# Designing a minibinder for a putative DnaT-like domain-containing protein

Target sequence: MSFTFLVEDGTGLTGATSYASVAEADAYLAQNIHVLPTWRTLPSTTKQALLAWASRYLDQRANWYGTRTKANSGLRWPRTGVRDLDGNAIGSTVVPREVKAATIEMARYLIAEDRSDDRSQDALKELQVDVIKLVFDNSYRLPEVPNEIQFILRGLGTISAGRPTHAKIVKA

Starting binder: DDEDYDNIMDRALFIFLRAVRAIMSGENYKPAIEEAIRLVEEIIEEMEEEGEDEEDINFIKTLLEFLKAMLNQ

Folding the sequences together gives this model.
Amino acid sequence: MSFTFLVEDGTGLTGATSYASVAEADAYLAQNIHVLPTWRTLPSTTKQALLAWASRYLDQRANWYGTRTKANSGLRWPRTGVRDLDGNAIGSTVVPREVKAATIEMARYLIAEDRSDDRSQDALKELQVDVIKLVFDNSYRLPEVPNEIQFILRGLGTISAGRPTHAKIVKA
Amino acid sequence: DDEDYDNIMDRALFIFLRAVRAIMSGENYKPAIEEAIRLVEEIIEEMEEEGEDEEDINFIKTLLEFLKAMLNQ
């Protein structure tokens, strides 16, 4: 079965894989001239994959308030019973702008070119080694959800700053 | 096992991001994408052997299709 890039439109689509469309990300990131050239040069399929992963990444780290509007939705939004920071009910058939913005910012953060991640370089060395099992040890972890993104989302759920996944299951 | 699940999915994402960064560098990125494909294929095999959730396996298979599309661009 092939993967489909499908943007959640607020109806609780079973097959939804992204909170944001490429067009929404393009428009959002157009306000940042340093990020826009990097983002613009990416193939459309790469942008789709980044947005889909960012959406899943956030869903895995968030304890969203309320309940999913549809139990079988592909993503954890739309939700029912959530209020914004001003106490106003968030509609049960919308993906909040904050969730979209956080998704796009997470996708941008994942491709940030101005930081060399020592863990990423070490993991590249591991990827070049013929190992029996793909390895992540306690030294190789994906970036935590940045504080700026956690702040965007603070009215919508509890966002883990770091995973309690200091996994030691990897044996070389 | 939530911990094992997260590790496998995080590994797949990490491999994907390294391929994306190779594209962004403008270097000869195709070998890096080919290696990423091989590694993701190994992850899929591991997930199938472990009896992982079919939805998660299908998501990783779709990541593989993204990598293949990137290779041919």
């Amino acid at each position: 079965m092939s993967f489909t890039f499908l943007v959640e439109d607020g109806t609780g689509l079973t097959g939804a894989t992204s909170y944001a469309s490429v067009a929404e990300a393009d428009a959002y990131l157009a306000q940042n001239i340093h990020v826009l050239p990097t983002w613009r040069t990416l193939p459309s399929t790469t942008k789709q994959a980044l947005l889909a992963w960012a959406s899943r990444y956030l869903d895995q780290r968030a304890n969203w308030y309320g309940t999913r509007t549809k139990a079988n939705s592909g993503l954890r939004w739309p939700r029912t019973g959530v209020r914004d920071l001003d106490g106003n009910a968030i509609g049960s058939t919308v993906v909040p702008r904050e969730v979209k913005a956080a998704t796009i910012e997470m996708a941008r953060y994942l491709i940030a070119e101005d930081r060399s991640d020592d863990r990423s370089q070490d993991a590249l060395k591991e990827l070049q080694v013929d190992v029996i099992k793909l390895v992540f040890d306690n030294s190789y972890r994906l970036p935590e959800v940045p504080n700026e993104i956690q702040f965007i989302l603070r009215g919508l759920g509890t966002i883990s700053a770091g995973r309690p996944t200091h996994a030691k299951i990897v044996k070389a | 096992d939530d911990e094992d699940y997260d590790n496998i999915m995080d590994r797949a994402l990490f491999i994907f991001l390294r391929a994306v960064r190779a594209i962004m560098s403008g270097e000869n990125y195709k070998p890096a994408i080919e290696e990423a494909i091989r590694l993701v294929e190994e992850i899929i095999e591991e997930m199938e052997e472990e009896g992982e959730d079919e939805e998660d396996i299908n998501f990783i298979k779709t990541l593989l299709e993204f990598l293949k599309a990137m290779l041919n661009q």

Every structure and binding outcome here is computed rather than measured.

## Design 1

Problem: Is the E3→D + L17→M variant a weaker or stronger partner for the target than the starting baseline?

Solution: Weaker, the prediction suggests, with no reliable binding position. In helix 1, E3 has no lasting target contact, while L17 rests against the target's L110. Flexible methionine may fit there less snugly than leucine, though neither mutation is tested alone.

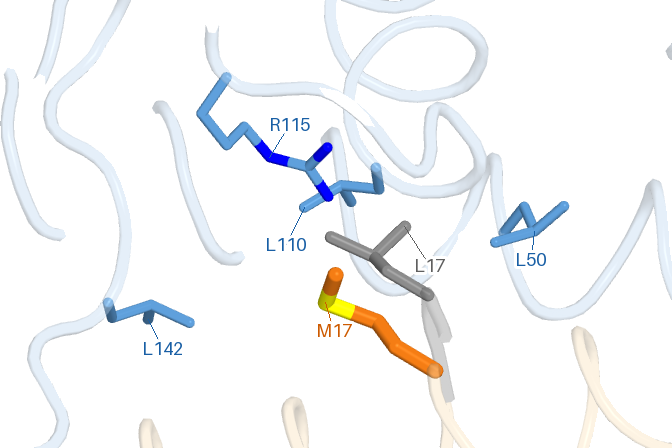
L17→M near target L50, L110, R115 and L142, with the old side chain gray, the new one orange and target residues blue. Dashes in these pictures mark polar contacts in a single prediction; only those that persist from model to model count as bonds in the text.

## Design 2

Problem: How does M24→W + T62→A affect the thermodynamic favourability of binding?

Solution: It is predicted to fall sharply, and the binder's placement becomes uncertain. M24 in helix 1 lies against target T38, L42 and I111, where tryptophan may be too bulky. T62 in helix 3 hydrogen-bonds to the backbone of target F3, which alanine's side chain cannot do. Either change could be responsible.

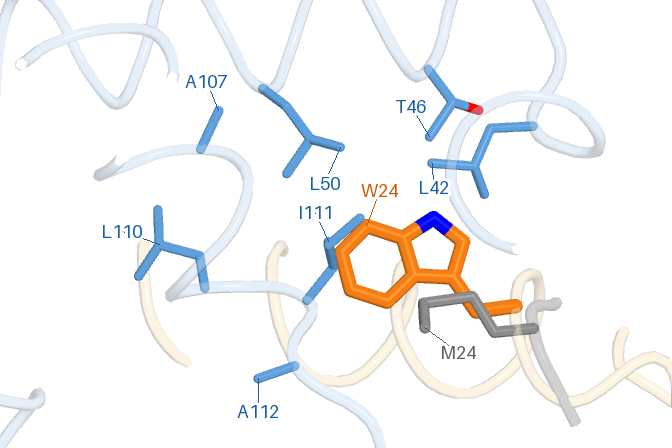
M24→W, laid onto the earlier design's pose, near target L42, T46, L50 and I111.

## Design 3

Problem: Does I43→T + M70→R render the binder less effective?

Solution: No; it is predicted to be about equally effective, so the baseline stays. Position 43 in helix 2 has no lasting target contact either way. In helix 3, M70 meets target T46, whereas R70 only grazes target P43. As the binder shifts, its F66 trades target Q48 and A49 for T46, and its F14 reaches target L134, perhaps compensating.

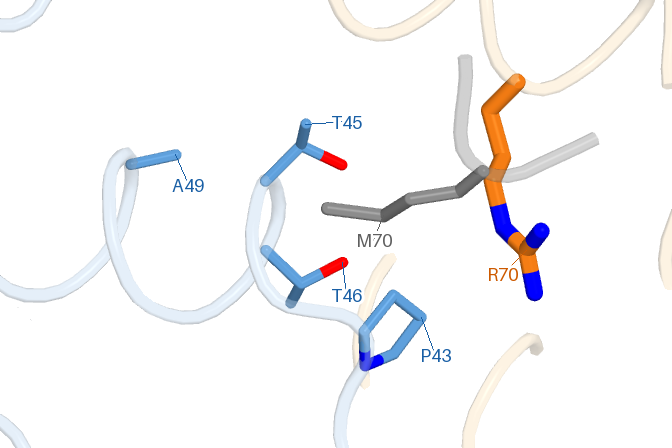
M70→R near target P43, T45, T46 and A49.

## Design 4

Problem: Is the I23→Y + R38→K variant a weaker or stronger partner?

Solution: Much weaker in the prediction, with no dependable arrangement of the complex. I23 in helix 1 only brushes target P43 and T46, and R38 in helix 2 has no lasting target contact. Tyrosine may crowd the interface edge, but the two effects cannot be separated.

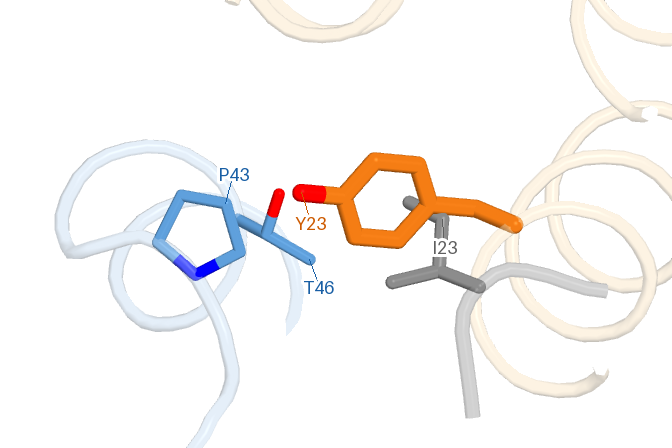
I23→Y near target P43 and T46.

## Design 5

Problem: How does E3→W affect the favourability of binding?

Solution: It is predicted to be essentially unaffected, and the baseline stays. The binder shifts, and this previously unengaged position at the start of helix 1 meets target R141. Aromatic rings pair well with arginine, but this peripheral contact apparently adds little.

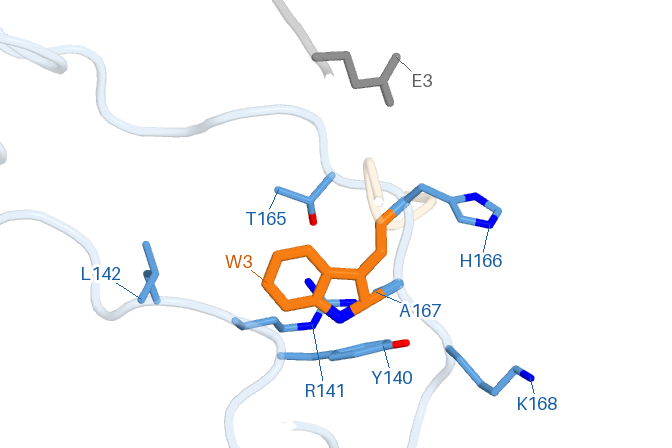
E3→W, with the old binder laid onto the new pose, near target Y140, R141 and L142.

## Design 6

Problem: Does R11→I + L39→F + D56→E + L63→A render the binder less effective?

Solution: Yes, it is predicted to be less effective, and it cannot be placed reliably. In the baseline, R11 in helix 1 touches target F136, and L39 in helix 2 has no lasting target contact. In helix 3, D56 forms a salt bridge with target R56, and L63 leans on target W53. Lengthening the acid or shrinking the leucine could disturb these contacts, but no single mutation can be blamed.

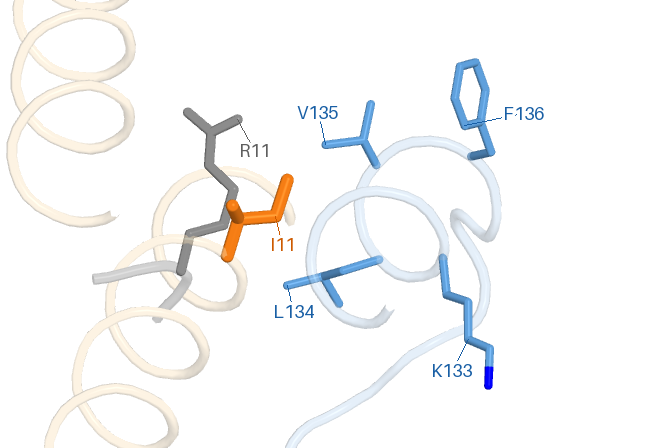
R11→I near target K133, L134, V135 and F136.

## Design 7

Problem: Is the F59→W + L67→Y variant a weaker or stronger partner?

Solution: Stronger, the model suggests, and it becomes the baseline. In helix 3, W59 keeps phenylalanine's contacts with target F3, W53 and R56 and adds T17 and A52, while position 67 remains unengaged. The binder shifts, bringing its D10 against target Y140 and its R18 into salt bridges with target D114 and E126. The larger ring plausibly fills its site better, although Y67 may also contribute.

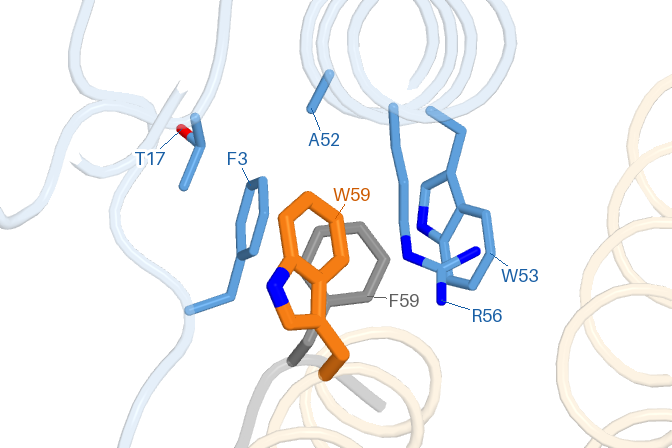
F59→W among target F3, T17, A52, W53 and R56.

## Design 8

Problem: How does F14→R affect the favourability of binding?

Solution: It is predicted to go down. F14 in helix 1 lies against target D130, L134, Y140 and L142, whereas arginine only skims Y140 as the binder shifts. In this setting, the charged chain seems not to replace the ring's nonpolar packing.

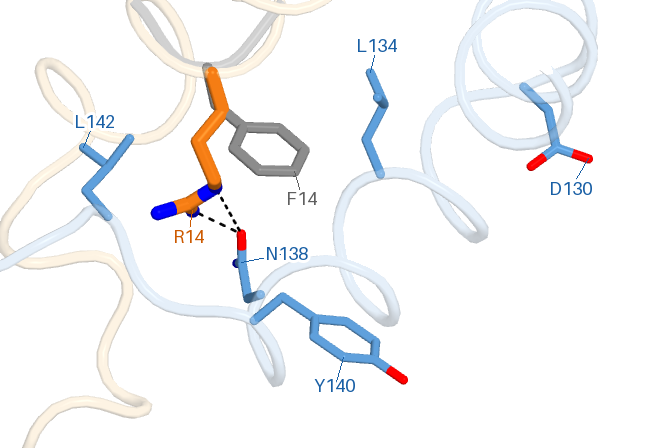
F14→R near target D130, L134, Y140 and L142.

## Design 9

Problem: Does M24→I render the binder less effective?

Solution: Yes, according to the prediction. In helix 1, I24 keeps methionine's contacts with target T38 and L42 and adds I111, while the binder's D10 leaves target Y140. These contacts do not clearly explain the decline.

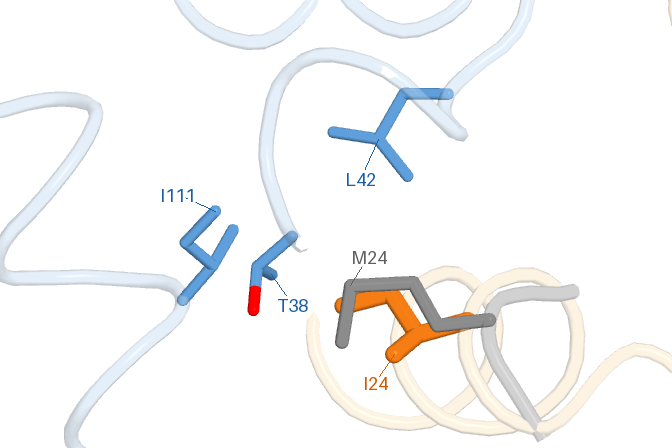
M24→I near target T38, L42 and I111.

## Design 10

Problem: Is the A69→K variant a weaker or stronger partner?

Solution: Weaker, as modelled. A69 in helix 3 has no lasting target contact, while lysine reaches target T45, which offers no complementary charge. Elsewhere, the binder's D10 loses target Y140, and its R18 loses the salt bridges to target D114 and E126. Whether these losses cause the decline is unclear.

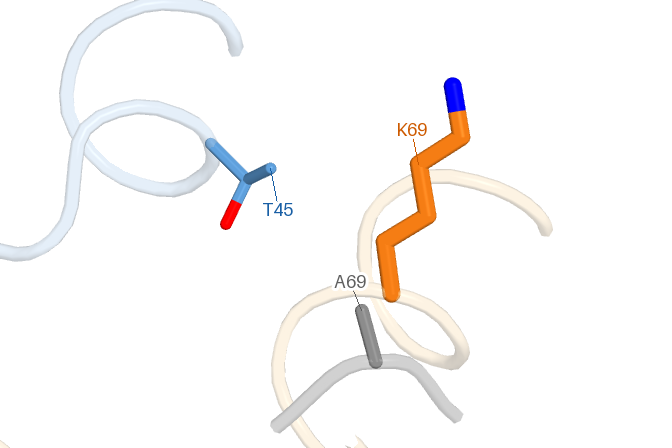
A69→K near target T45.

## Design 11

Problem: How does E55→G affect the favourability of binding?

Solution: It is predicted to go up, giving a new baseline. Neither residue engages the target from this spot early in helix 3. The binder shifts and its F16 gains target W53, even as the contacts lost in design 10 disappear again. Glycine's flexibility may let the helices settle differently, an indirect effect.

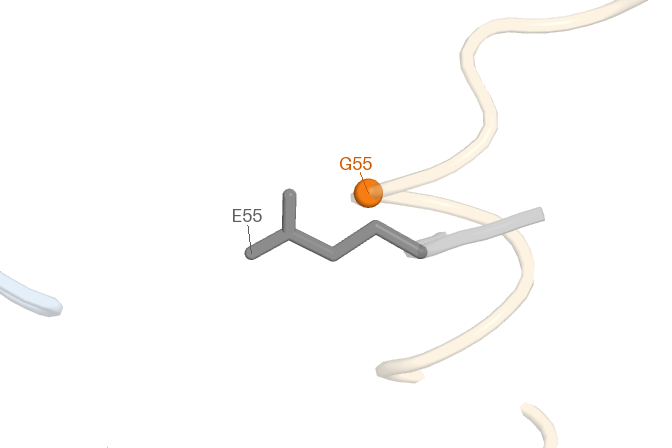
E55→G, with no target residue close enough to be drawn.

## Design 12

Problem: Does F14→R + M24→I + L63→V + F66→L render the binder less effective?

Solution: No, it is predicted to be far more effective, and it becomes the baseline. In helix 1, F14 touches target Y140; R14 keeps that contact, hydrogen-bonds to Y140's backbone and reaches target L142. I24 retains target T38 but gives up L42 and I111.

In helix 3, L63 rests on target W53, while V63 only brushes it and target A52. L66 keeps target A49 and exchanges F3, T45 and T46 for F5 and Q48. The binder shifts, bringing its M9, V20 and I23 against target W53, L50 and T46, respectively.

Smaller side chains may let the binder seat more closely. F14→R and M24→I each fared worse alone on an earlier baseline, so the gain belongs to the combination in this setting.

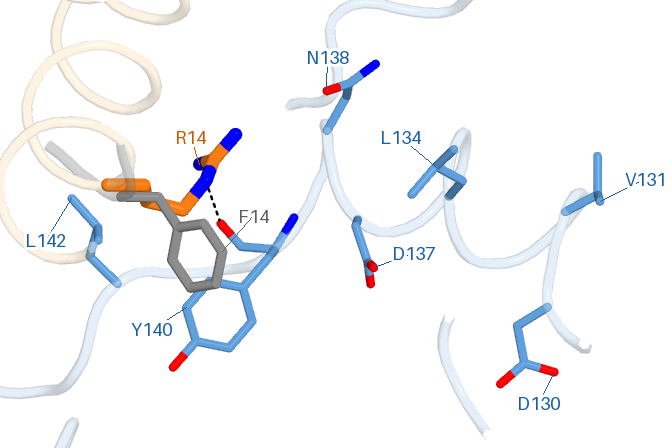
F14→R near target D130, L134, Y140 and L142.

## Design 13

Problem: Is the Q73→E variant a weaker or stronger partner?

Solution: Neither, the prediction suggests, so the baseline stays. At the binder's tail, Q73 touches target P43 and hydrogen-bonds to target T46. Glutamate bonds to target T45 instead, apparently an even exchange.

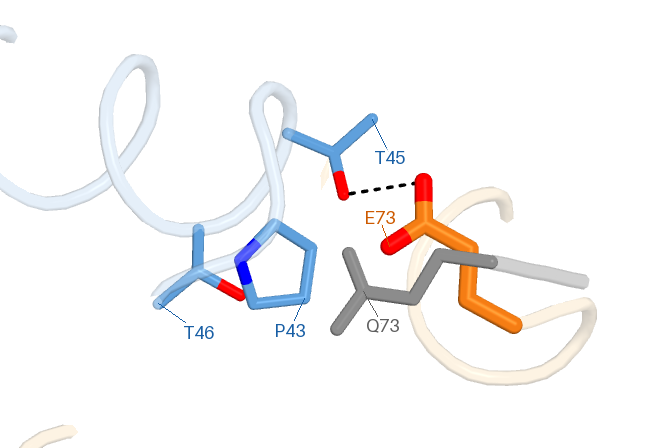
Q73→E near target P43, T45 and T46.

## Design 14

Problem: How does N58→I affect the favourability of binding?

Solution: It is predicted to drop steeply. N58 in helix 3 touches target F3, but isoleucine finds no lasting partner. The binder shifts: its I23 leaves target T46, its E54 leaves target T14, and its W59 loses a hydrogen bond to target T17's backbone. New contacts from the binder's A69 and Q73 to target T45 seem not to offset this displacement.

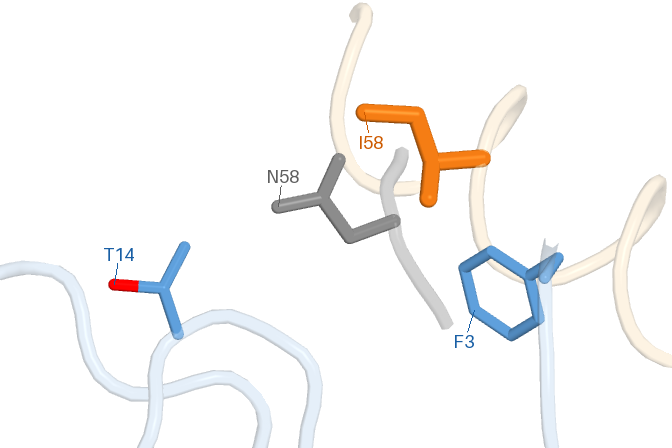
N58→I near target F3 and T14.

## Design 15

Problem: Does A12→L + N58→I render the binder less effective?

Solution: No; it is predicted to be about equally effective, and the baseline stays. In helix 1, L12 touches target W53 as alanine does, and I58 now meets target F3 and G15. With the shift, the binder's M9 loses target R56, and its W59 loses a hydrogen bond to target A52's backbone. Comparison with design 14 suggests that L12 offsets the cost of I58, perhaps by changing how the binder sits.

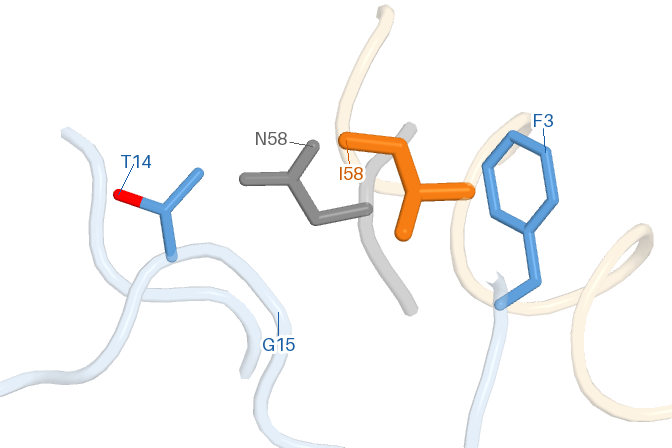
N58→I near target F3, T14 and G15.

## What the predictions favor

Design 12 is the best overall, with a confidently modelled interface and far better predicted binding than the start. It carries F14→R + M24→I + E55→G + F59→W + L63→V + F66→L + L67→Y.

Final binder: DDEDYDNIMDRALRIFLRAVRAIISGENYKPAIEEAIRLVEEIIEEMEEEGEDEGDINWIKTVLELYKAMLNQ

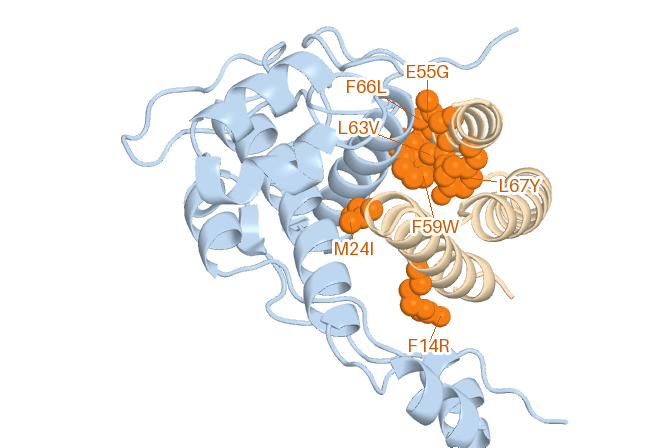
The final complex, with the target pale blue, the binder pale orange and side chains that differ from the start as orange spheres.

The predictions favor a mostly nonpolar face on helices 1 and 3. The binder's M9, A12, L13 and F16 gather around target W53, while its L17, V20, I23 and I24 meet target L110, L50, T46 and T38, respectively. A large aromatic suits binder position 59, where tryptophan contacts target W53 and R56 and hydrogen-bonds to the backbone of target T17 and A52. Smaller aliphatic residues suit binder positions 63 and 66 within the final combination.

Polar groups complete the modelled interface. The binder's D53 and D56 form salt bridges with target R68 and R56, its R14 bonds to target Y140's backbone, and its Y67 now bonds to target W53. Glycine is favored at binder position 55, away from the target.

The predictions disfavor K69, and R14, I24 or I58 introduced alone. Large aromatics at binder positions 23 and 24 are also suspect, although each was tried only alongside another mutation.